Side-chain swaps in a minibinder against adenosylcobinamide kinase

The target is adenosylcobinamide kinase/adenosylcobinamide-phosphate guanylyltransferase from Eubacterium pyruvativorans.

Target sequence: MIFIFGGAYQGKLEYALKRFRLEPSDAVCCDGEEVPPDLTEKKIICHFERLVLYCVKNGMDAPDYVRKLEKKLENRIVIMDDISRGVVPMDPLARRWREANGRVSCFLSSRASETVHVFCGLAETLGKDEEK

Starting minibinder: GETLYRAENVLELDANPKAYVPLSLVDKNGNVVATLKKSDGKLYTSAELISLYKNNDIDSVVREVFKKDGLTVEKIVMGEIEDDIYSLSILARR

Predicted starting complex, target first:
Amino acid sequence: MIFIFGGAYQGKLEYALKRFRLEPSDAVCCDGEEVPPDLTEKKIICHFERLVLYCVKNGMDAPDYVRKLEKKLENRIVIMDDISRGVVPMDPLARRWREANGRVSCFLSSRASETVHVFCGLAETLGKDEEK
Amino acid sequence: GETLYRAENVLELDANPKAYVPLSLVDKNGNVVATLKKSDGKLYTSAELISLYKNNDIDSVVREVFKKDGLTVEKIVMGEIEDDIYSLSILARR
């Protein structure tokens, strides 16, 4: 699995499409409302933080859910927004979401064959020193 | 390689429109090299930065401020991610 992360609007999907010579139709994006029926059929899974949001909204343990998916994420490209920055939310749901995202991103980076951070359109492959 | 400095923050208009936003360019070790400040030395608020964005002034203002610190801004990325919540990212070099 390849893990690509960074803030919103950093160009993560564009980077993945260009680097791996894929088309937008090769991606499925999570919306936080349901698990996409083609989640495990697409090469690219984008907005993975929204799959975590779905878990939190439904009282599920997001790290456990993602761990059970790990085999189906092999040879996939997982794209996730880093939502851990900024002012701490007042809303308890948003706090649980940020905490769960942190745990999921740490797990994904620990299992990924390659972790890429994208910032302002620049991609950097991270070594063992960039764990979350 | 070339030394790049990065600043990133999330701006919340409705929750904290008057909160000062520390947008600080950091090196790879997290050391602050410059912070986005107005001419009077005060930080920008969330409302001020979002207003600059909506008026298409954010790019020129950020570049002008950091130019005074001897920094060249390579890229600015800003956009609304949820209801009145904005992301702002700045990439610069000396």

Every structure and binding effect described here is predicted by computation, not measured.

The first variant, E82Q, is predicted to bind about as well as the starting design. The binder's Glu82 forms a salt bridge with the target's Arg50. Neutral glutamine replaces it with a hydrogen bond and rests against the target's Trp97, while the backbone of binder Ile81 also bonds to Arg50. These gains may offset the lost charge pair. The starting design remains the current lead.

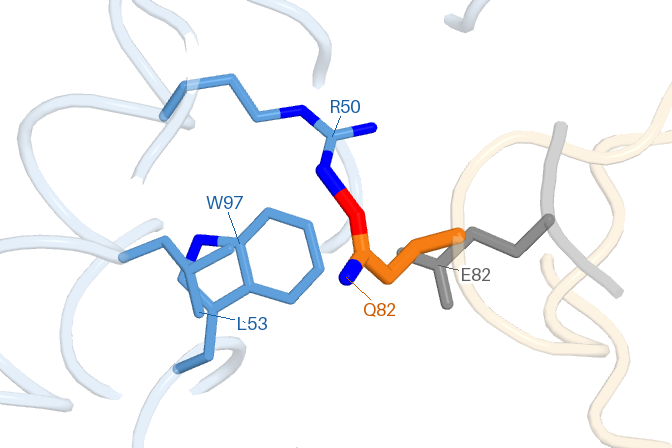
E82Q, with the old side chain in gray, the new one in orange, and the target's Arg50, Leu53 and Trp97 in blue. Throughout, dashed lines are the polar contacts of just the one model drawn; the text goes by what most predictions agree on, which may be fewer bonds.

With S89F, the modelled interface deteriorates. The binder's Ser89, on its fifth strand, hydrogen-bonds to the target's Gln10 and lies against Phe119. Phenylalanine has no hydroxyl and needs much more room. The variant cannot be placed reliably, so crowding is only a likely explanation.

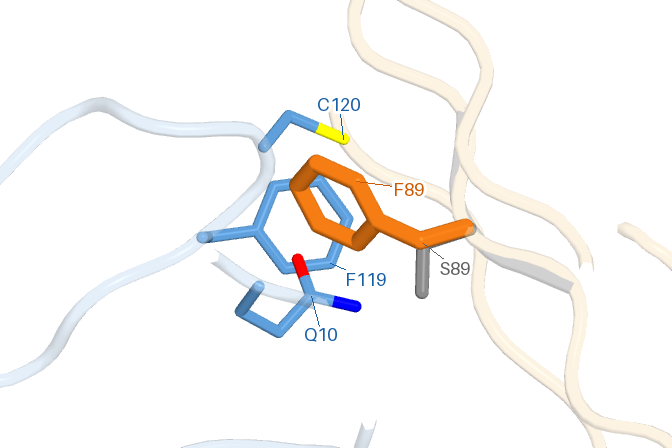
S89F laid onto the earlier pose, beside target Gln10, Phe119 and Cys120.

K75V leaves predicted binding essentially unchanged. On the binder's fourth strand, valine touches the target's Cys120 as lysine did, although binder Val77 loses its own contact with that cysteine. The lysine's charge seems to contribute little, but the swap offers no gain and is dropped.

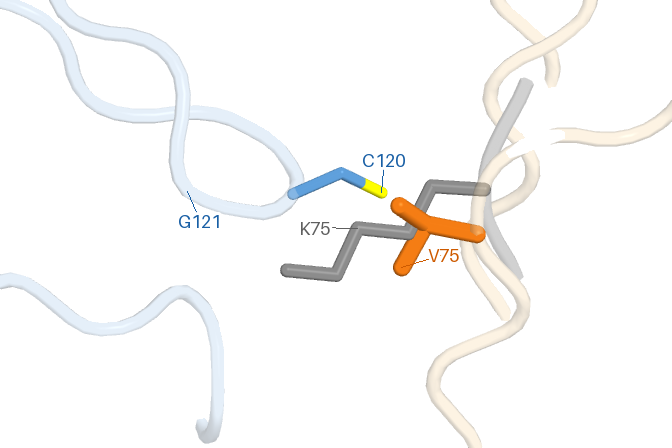
K75V near target Cys120 and Gly121.

The calculation disfavors V77W. The binder's Val77 sits against the target's Tyr9 and Cys120, and with tryptophan there, no dependable binding arrangement emerges. The large indole is probably more than this spot can hold.

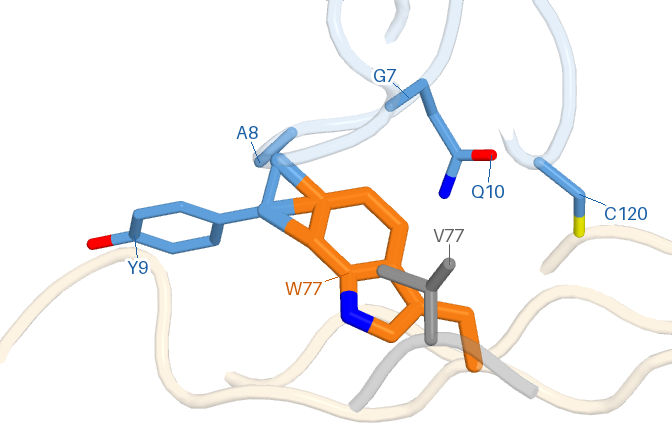
V77W with target Tyr9, Gln10 and Cys120.

R6E+L91Q is predicted to bind worse, and its position on the target is uncertain. The binder's Arg6 lies on the target's Phe119 and pairs with Glu124, so a glutamate would bring like charges together. Binder Leu91 covers the target's Phe119, Cys120 and Leu122, a nonpolar patch less suited to glutamine. Either swap could be responsible.

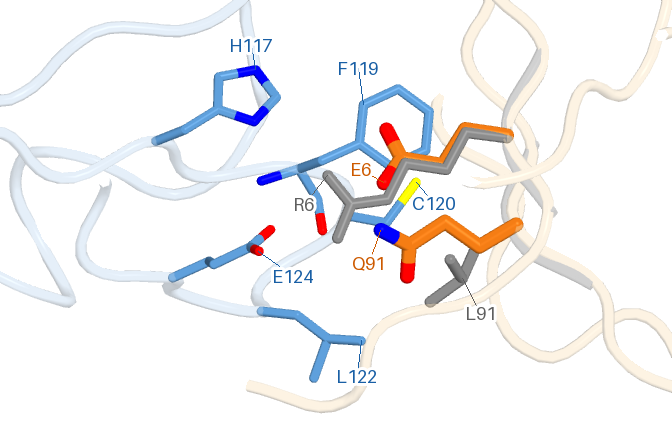
R6E+L91Q laid onto the earlier pose, with target Phe119, Cys120, Leu122 and Glu124.

K75L+S87T is also disfavored. The binder's Lys75 touches the target's Cys120, and binder Ser87 only grazes the target's Ala8. The variant has no trustworthy pose, and these light contacts do not explain the loss. Since valine is tolerated at 75, removing the charge is unlikely to be the whole cause.

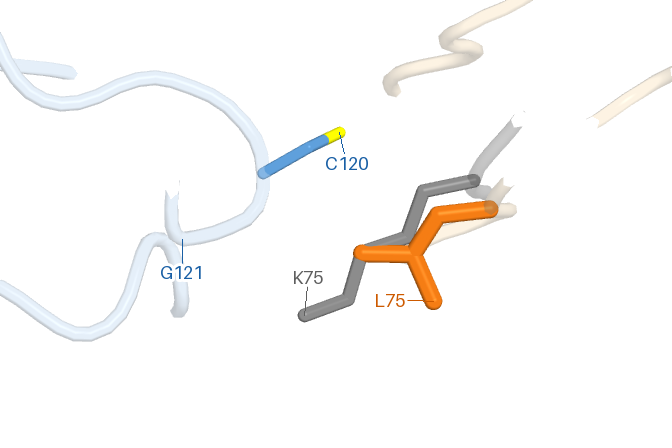
The K75L swap beside target Cys120 and Gly121.

E80K makes no appreciable difference to the modelled interface. The binder's residue 80 bonds to the target's Tyr9 through its backbone, which lysine supplies as well as glutamate does. That probably explains why reversing the charge is tolerated. The bond from binder Ile81 to the target's Arg50 appears again, but the current lead stays as it is.

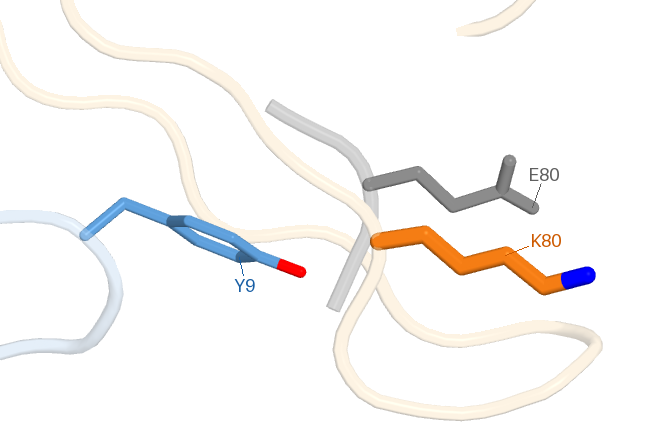
E80K next to target Tyr9.

With E12Y, the modelled interface improves greatly. Glu12, on the binder's first strand, hardly reaches the target's Val87 and Arg98. Tyrosine packs against the target's Pro89 and Ala94 and hydrogen-bonds to the backbone of Ile83. A ring tipped with a hydroxyl seems well matched to this site, covering nonpolar surface while satisfying a polar backbone group.

Nearby, binder Asn9 gains a bond to the backbone of the target's Gly86, and binder Val10 meets the target's Ile83. There are apparent costs too: binder Glu8 comes close to the like-charged target Asp82, and binder Val77 leaves the target's Cys120. This variant becomes the current lead.

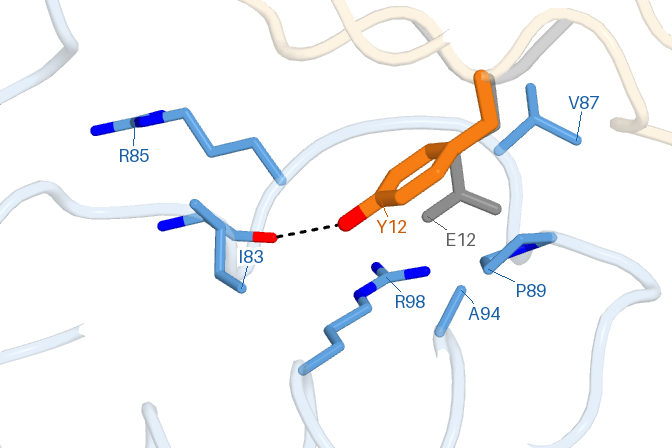
E12Y, with the old binder laid onto the new pose, among target Ile83, Val87, Pro89, Ala94 and Arg98.

D14S is predicted to bind worse than this lead. Asp14, in a binder loop, lies against the target's Pro89 and Met90 and bonds to the backbone of Asp91. In this variant, serine makes no lasting contact. Binder Asn9 and Tyr12 also lose their bonds to the target's backbone, and binder Ala15 leaves the target's Val87, suggesting that the whole stretch loosens.

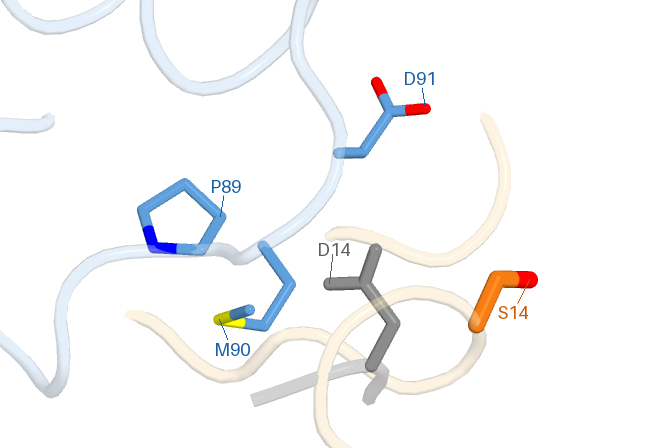
D14S beside target Pro89, Met90 and Asp91.

The interface likewise deteriorates in the model of D14A. Alanine has no side-chain hydrogen-bonding group and keeps no stable hold on the target. Binder Ala15 again loses the target's Val87, and binder Ser87 loses the target's Ala8. Position 14 seems to matter as an anchor for its loop, so Asp14 stays.

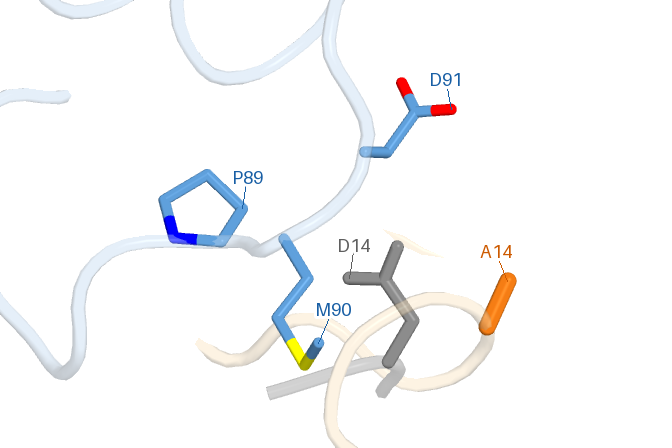
D14A beside target Pro89, Met90 and Asp91.

The calculation favors E8Y+E80K. The binder's Glu8 has a salt bridge with the target's Arg85, a bond to the backbone of Gly7 and contact with Phe119, but it sits near the negative Asp82. Tyrosine gives these up, packs against the target's Gly7, Asp82 and Arg85, and bonds to the backbone of Asp82. Binder Lys80 keeps its backbone bond to the target's Tyr9, while binder Ser87 loses the target's Ala8.

E80K alone was neutral in the starting design, which points toward Tyr8 and the relief of charge repulsion, although E8Y is not tested alone. Both swaps join the current lead.

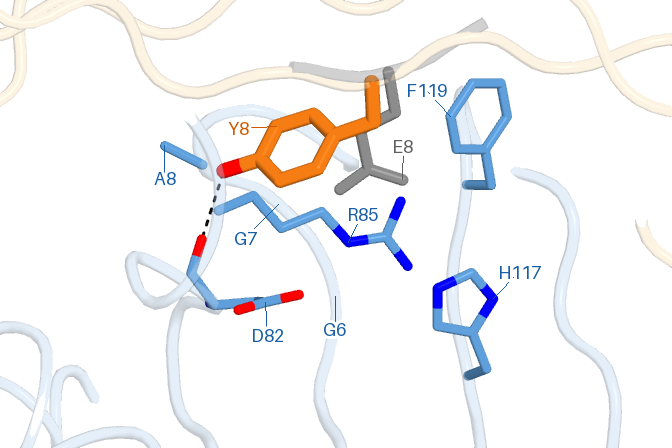
The E8Y swap among target Gly7, Asp82, Arg85 and Phe119.

Predicted binding holds level with V77I. The binder's isoleucine keeps the contact with the target's Tyr9 and extends to Cys120. Unlike tryptophan, this small enlargement seems to fit, but the added contact brings no clear benefit and Val77 is retained.

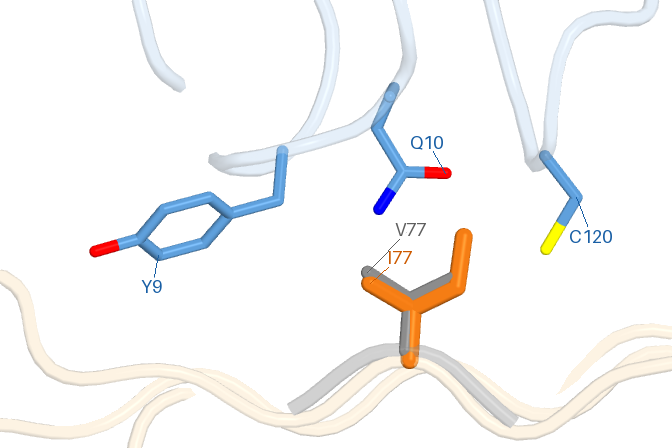
V77I with target Tyr9, Gln10 and Cys120.

V77A+L91Y is predicted to bind much worse, with no credible placement on the target. Alanine at binder position 77 offers less surface to the target's Tyr9, while tyrosine at 91 may be too bulky for leucine's place on the target's Phe119, Cys120 and Leu122. Their effects cannot be separated.

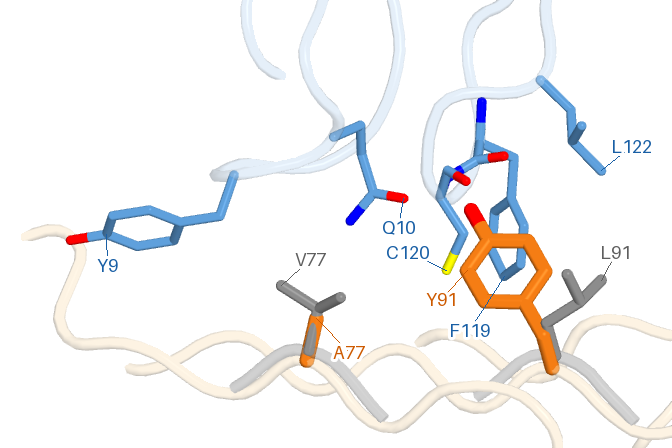
V77A+L91Y laid onto the earlier pose, with target Tyr9, Phe119, Cys120 and Leu122.

The calculation neither favors nor disfavors S46I. Ser46, in the binder's first helix, only brushes the target's Val87, whereas isoleucine packs against it. Binder Asn9 meanwhile loses its bond to the backbone of the target's Gly86, perhaps cancelling the gain. The swap is not kept.

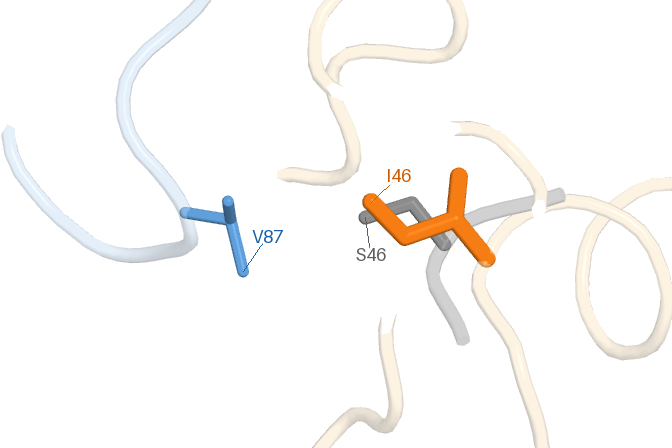
S46I next to target Val87.

I81R makes the modelled interface deteriorate sharply. The binder's Ile81 contacts the target's Ala8 and Trp97, and its backbone bonds to Arg50. Arginine keeps Ala8 and forms salt bridges with the target's Glu49 and Asp81, and binder Asp14 gains a bond to the backbone of the target's Met90. However, the Trp97 contact and the Arg50 bond disappear, and the new positive charge lies near Arg50. Salt bridges apparently cannot make up for that repulsion and the lost nonpolar fit.

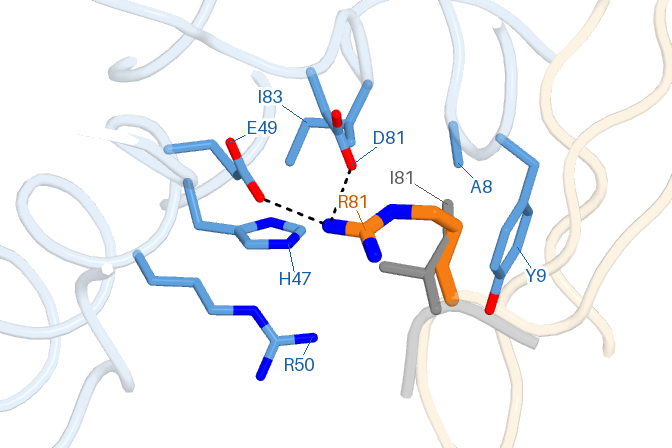
I81R among target Ala8, Glu49, Arg50 and Asp81.

S89M is strongly disfavored, and the model finds no convincing way to seat it. Like phenylalanine, methionine removes the binder's hydroxyl that bonds to the target's Gln10 and adds bulk beside Phe119. Together, the results suggest a tight site suited to a small polar residue.

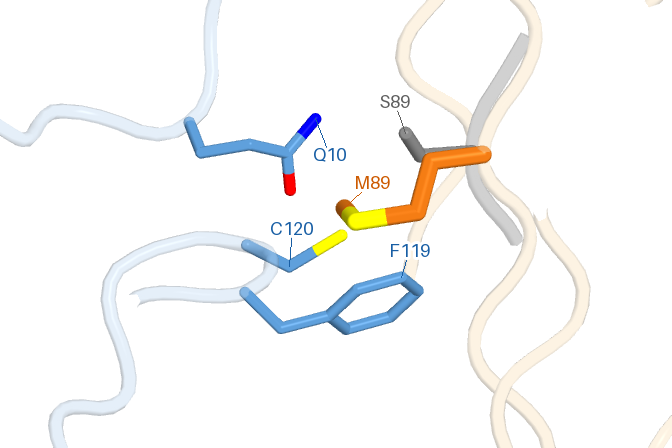
S89M laid onto the earlier pose, beside target Gln10, Phe119 and Cys120.

Y8Q+S89N is predicted to bind worse. The binder's Gln8 bonds to the target's Asp82 and touches Arg85, but lacks the ring's packing against Gly7 and Asp82. Binder Asn89 touches the target's Gln10 and Phe119 without serine's hydrogen bond. Binder Asn9 also loses its bond to the target's Gly86, and binder Tyr12 its contact with the target's Arg98. Either swap may contribute, and neither is kept.

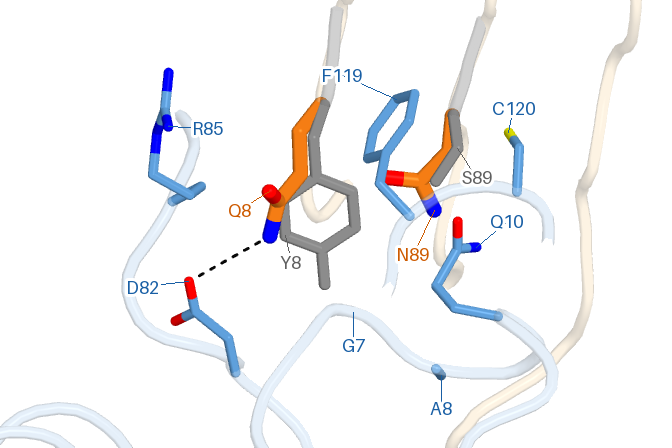
Y8Q+S89N with target Gly7, Gln10, Asp82, Arg85 and Phe119.

D14S, now made in the lead carrying Tyr8 and Lys80, is favored by the calculation. Here the binder's Asp14 touches the target's Met90 and bonds to the backbone of Asp91, but lies near that residue's negative charge. Serine removes the repulsion, bonds to the backbone of both residues and packs against Asp91, with its own backbone also bonding to Met90. Binder Ile81 gains contact with the target's Ile83.

The same swap was disfavored earlier, when serine failed to engage. Its value seems to depend on how the loop sits, though the contacts do not show why the two backgrounds differ. The swap is kept.

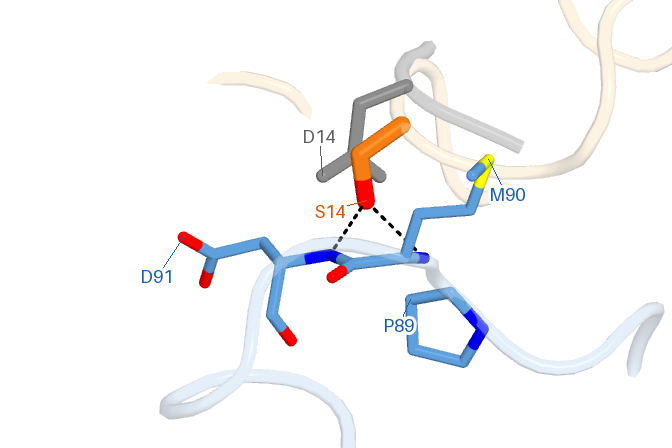
D14S in the later background, with target Pro89, Met90 and Asp91.

The best design overall carries E8Y+E12Y+D14S+E80K. It has a confidently modelled interface and is predicted to bind much better than the starting design.

Final minibinder: GETLYRAYNVLYLSANPKAYVPLSLVDKNGNVVATLKKSDGKLYTSAELISLYKNNDIDSVVREVFKKDGLTVEKIVMGKIEDDIYSLSILARR

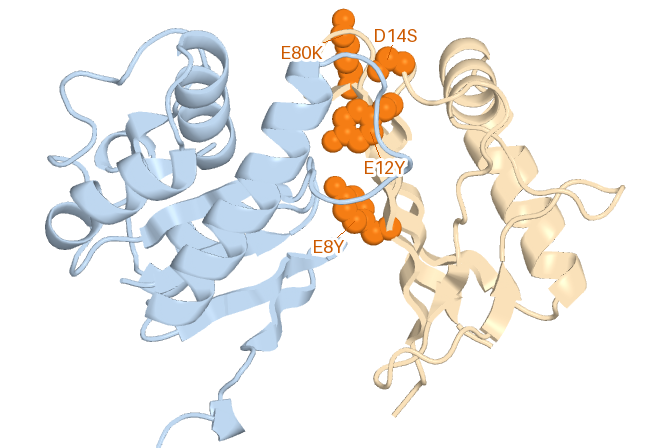
The final complex, with the target in pale blue, the binder in pale orange and the side chains that differ from the start as orange spheres.

The predictions favor a binder whose first strand and following loop combine packing with hydrogen bonds to the target's backbone from Asp82 to Asp91. Tyrosine at binder position 12 gives the clearest gain, reaching the target's Ile83, Pro89 and Ala94. Tyrosine also appears preferable to an acid at 8, beside the target's Asp82. Position 14 needs a polar residue that engages the target around Met90 and Asp91, with serine favored only in the later background.

Elsewhere, the models favor a small hydroxyl at binder position 89 for the target's Gln10, and modest aliphatic residues at 77 and 81. Binder Arg6 and Leu91, around the target's Phe119, look worth keeping, although they are changed only in pairs. Positions 46, 80 and 82 tolerate the swaps tried, and 75 tolerates valine. The predictions argue against bulk at 77 or 89, arginine at 81 near the target's Arg50, and swaps that leave the loop at 14 unanchored.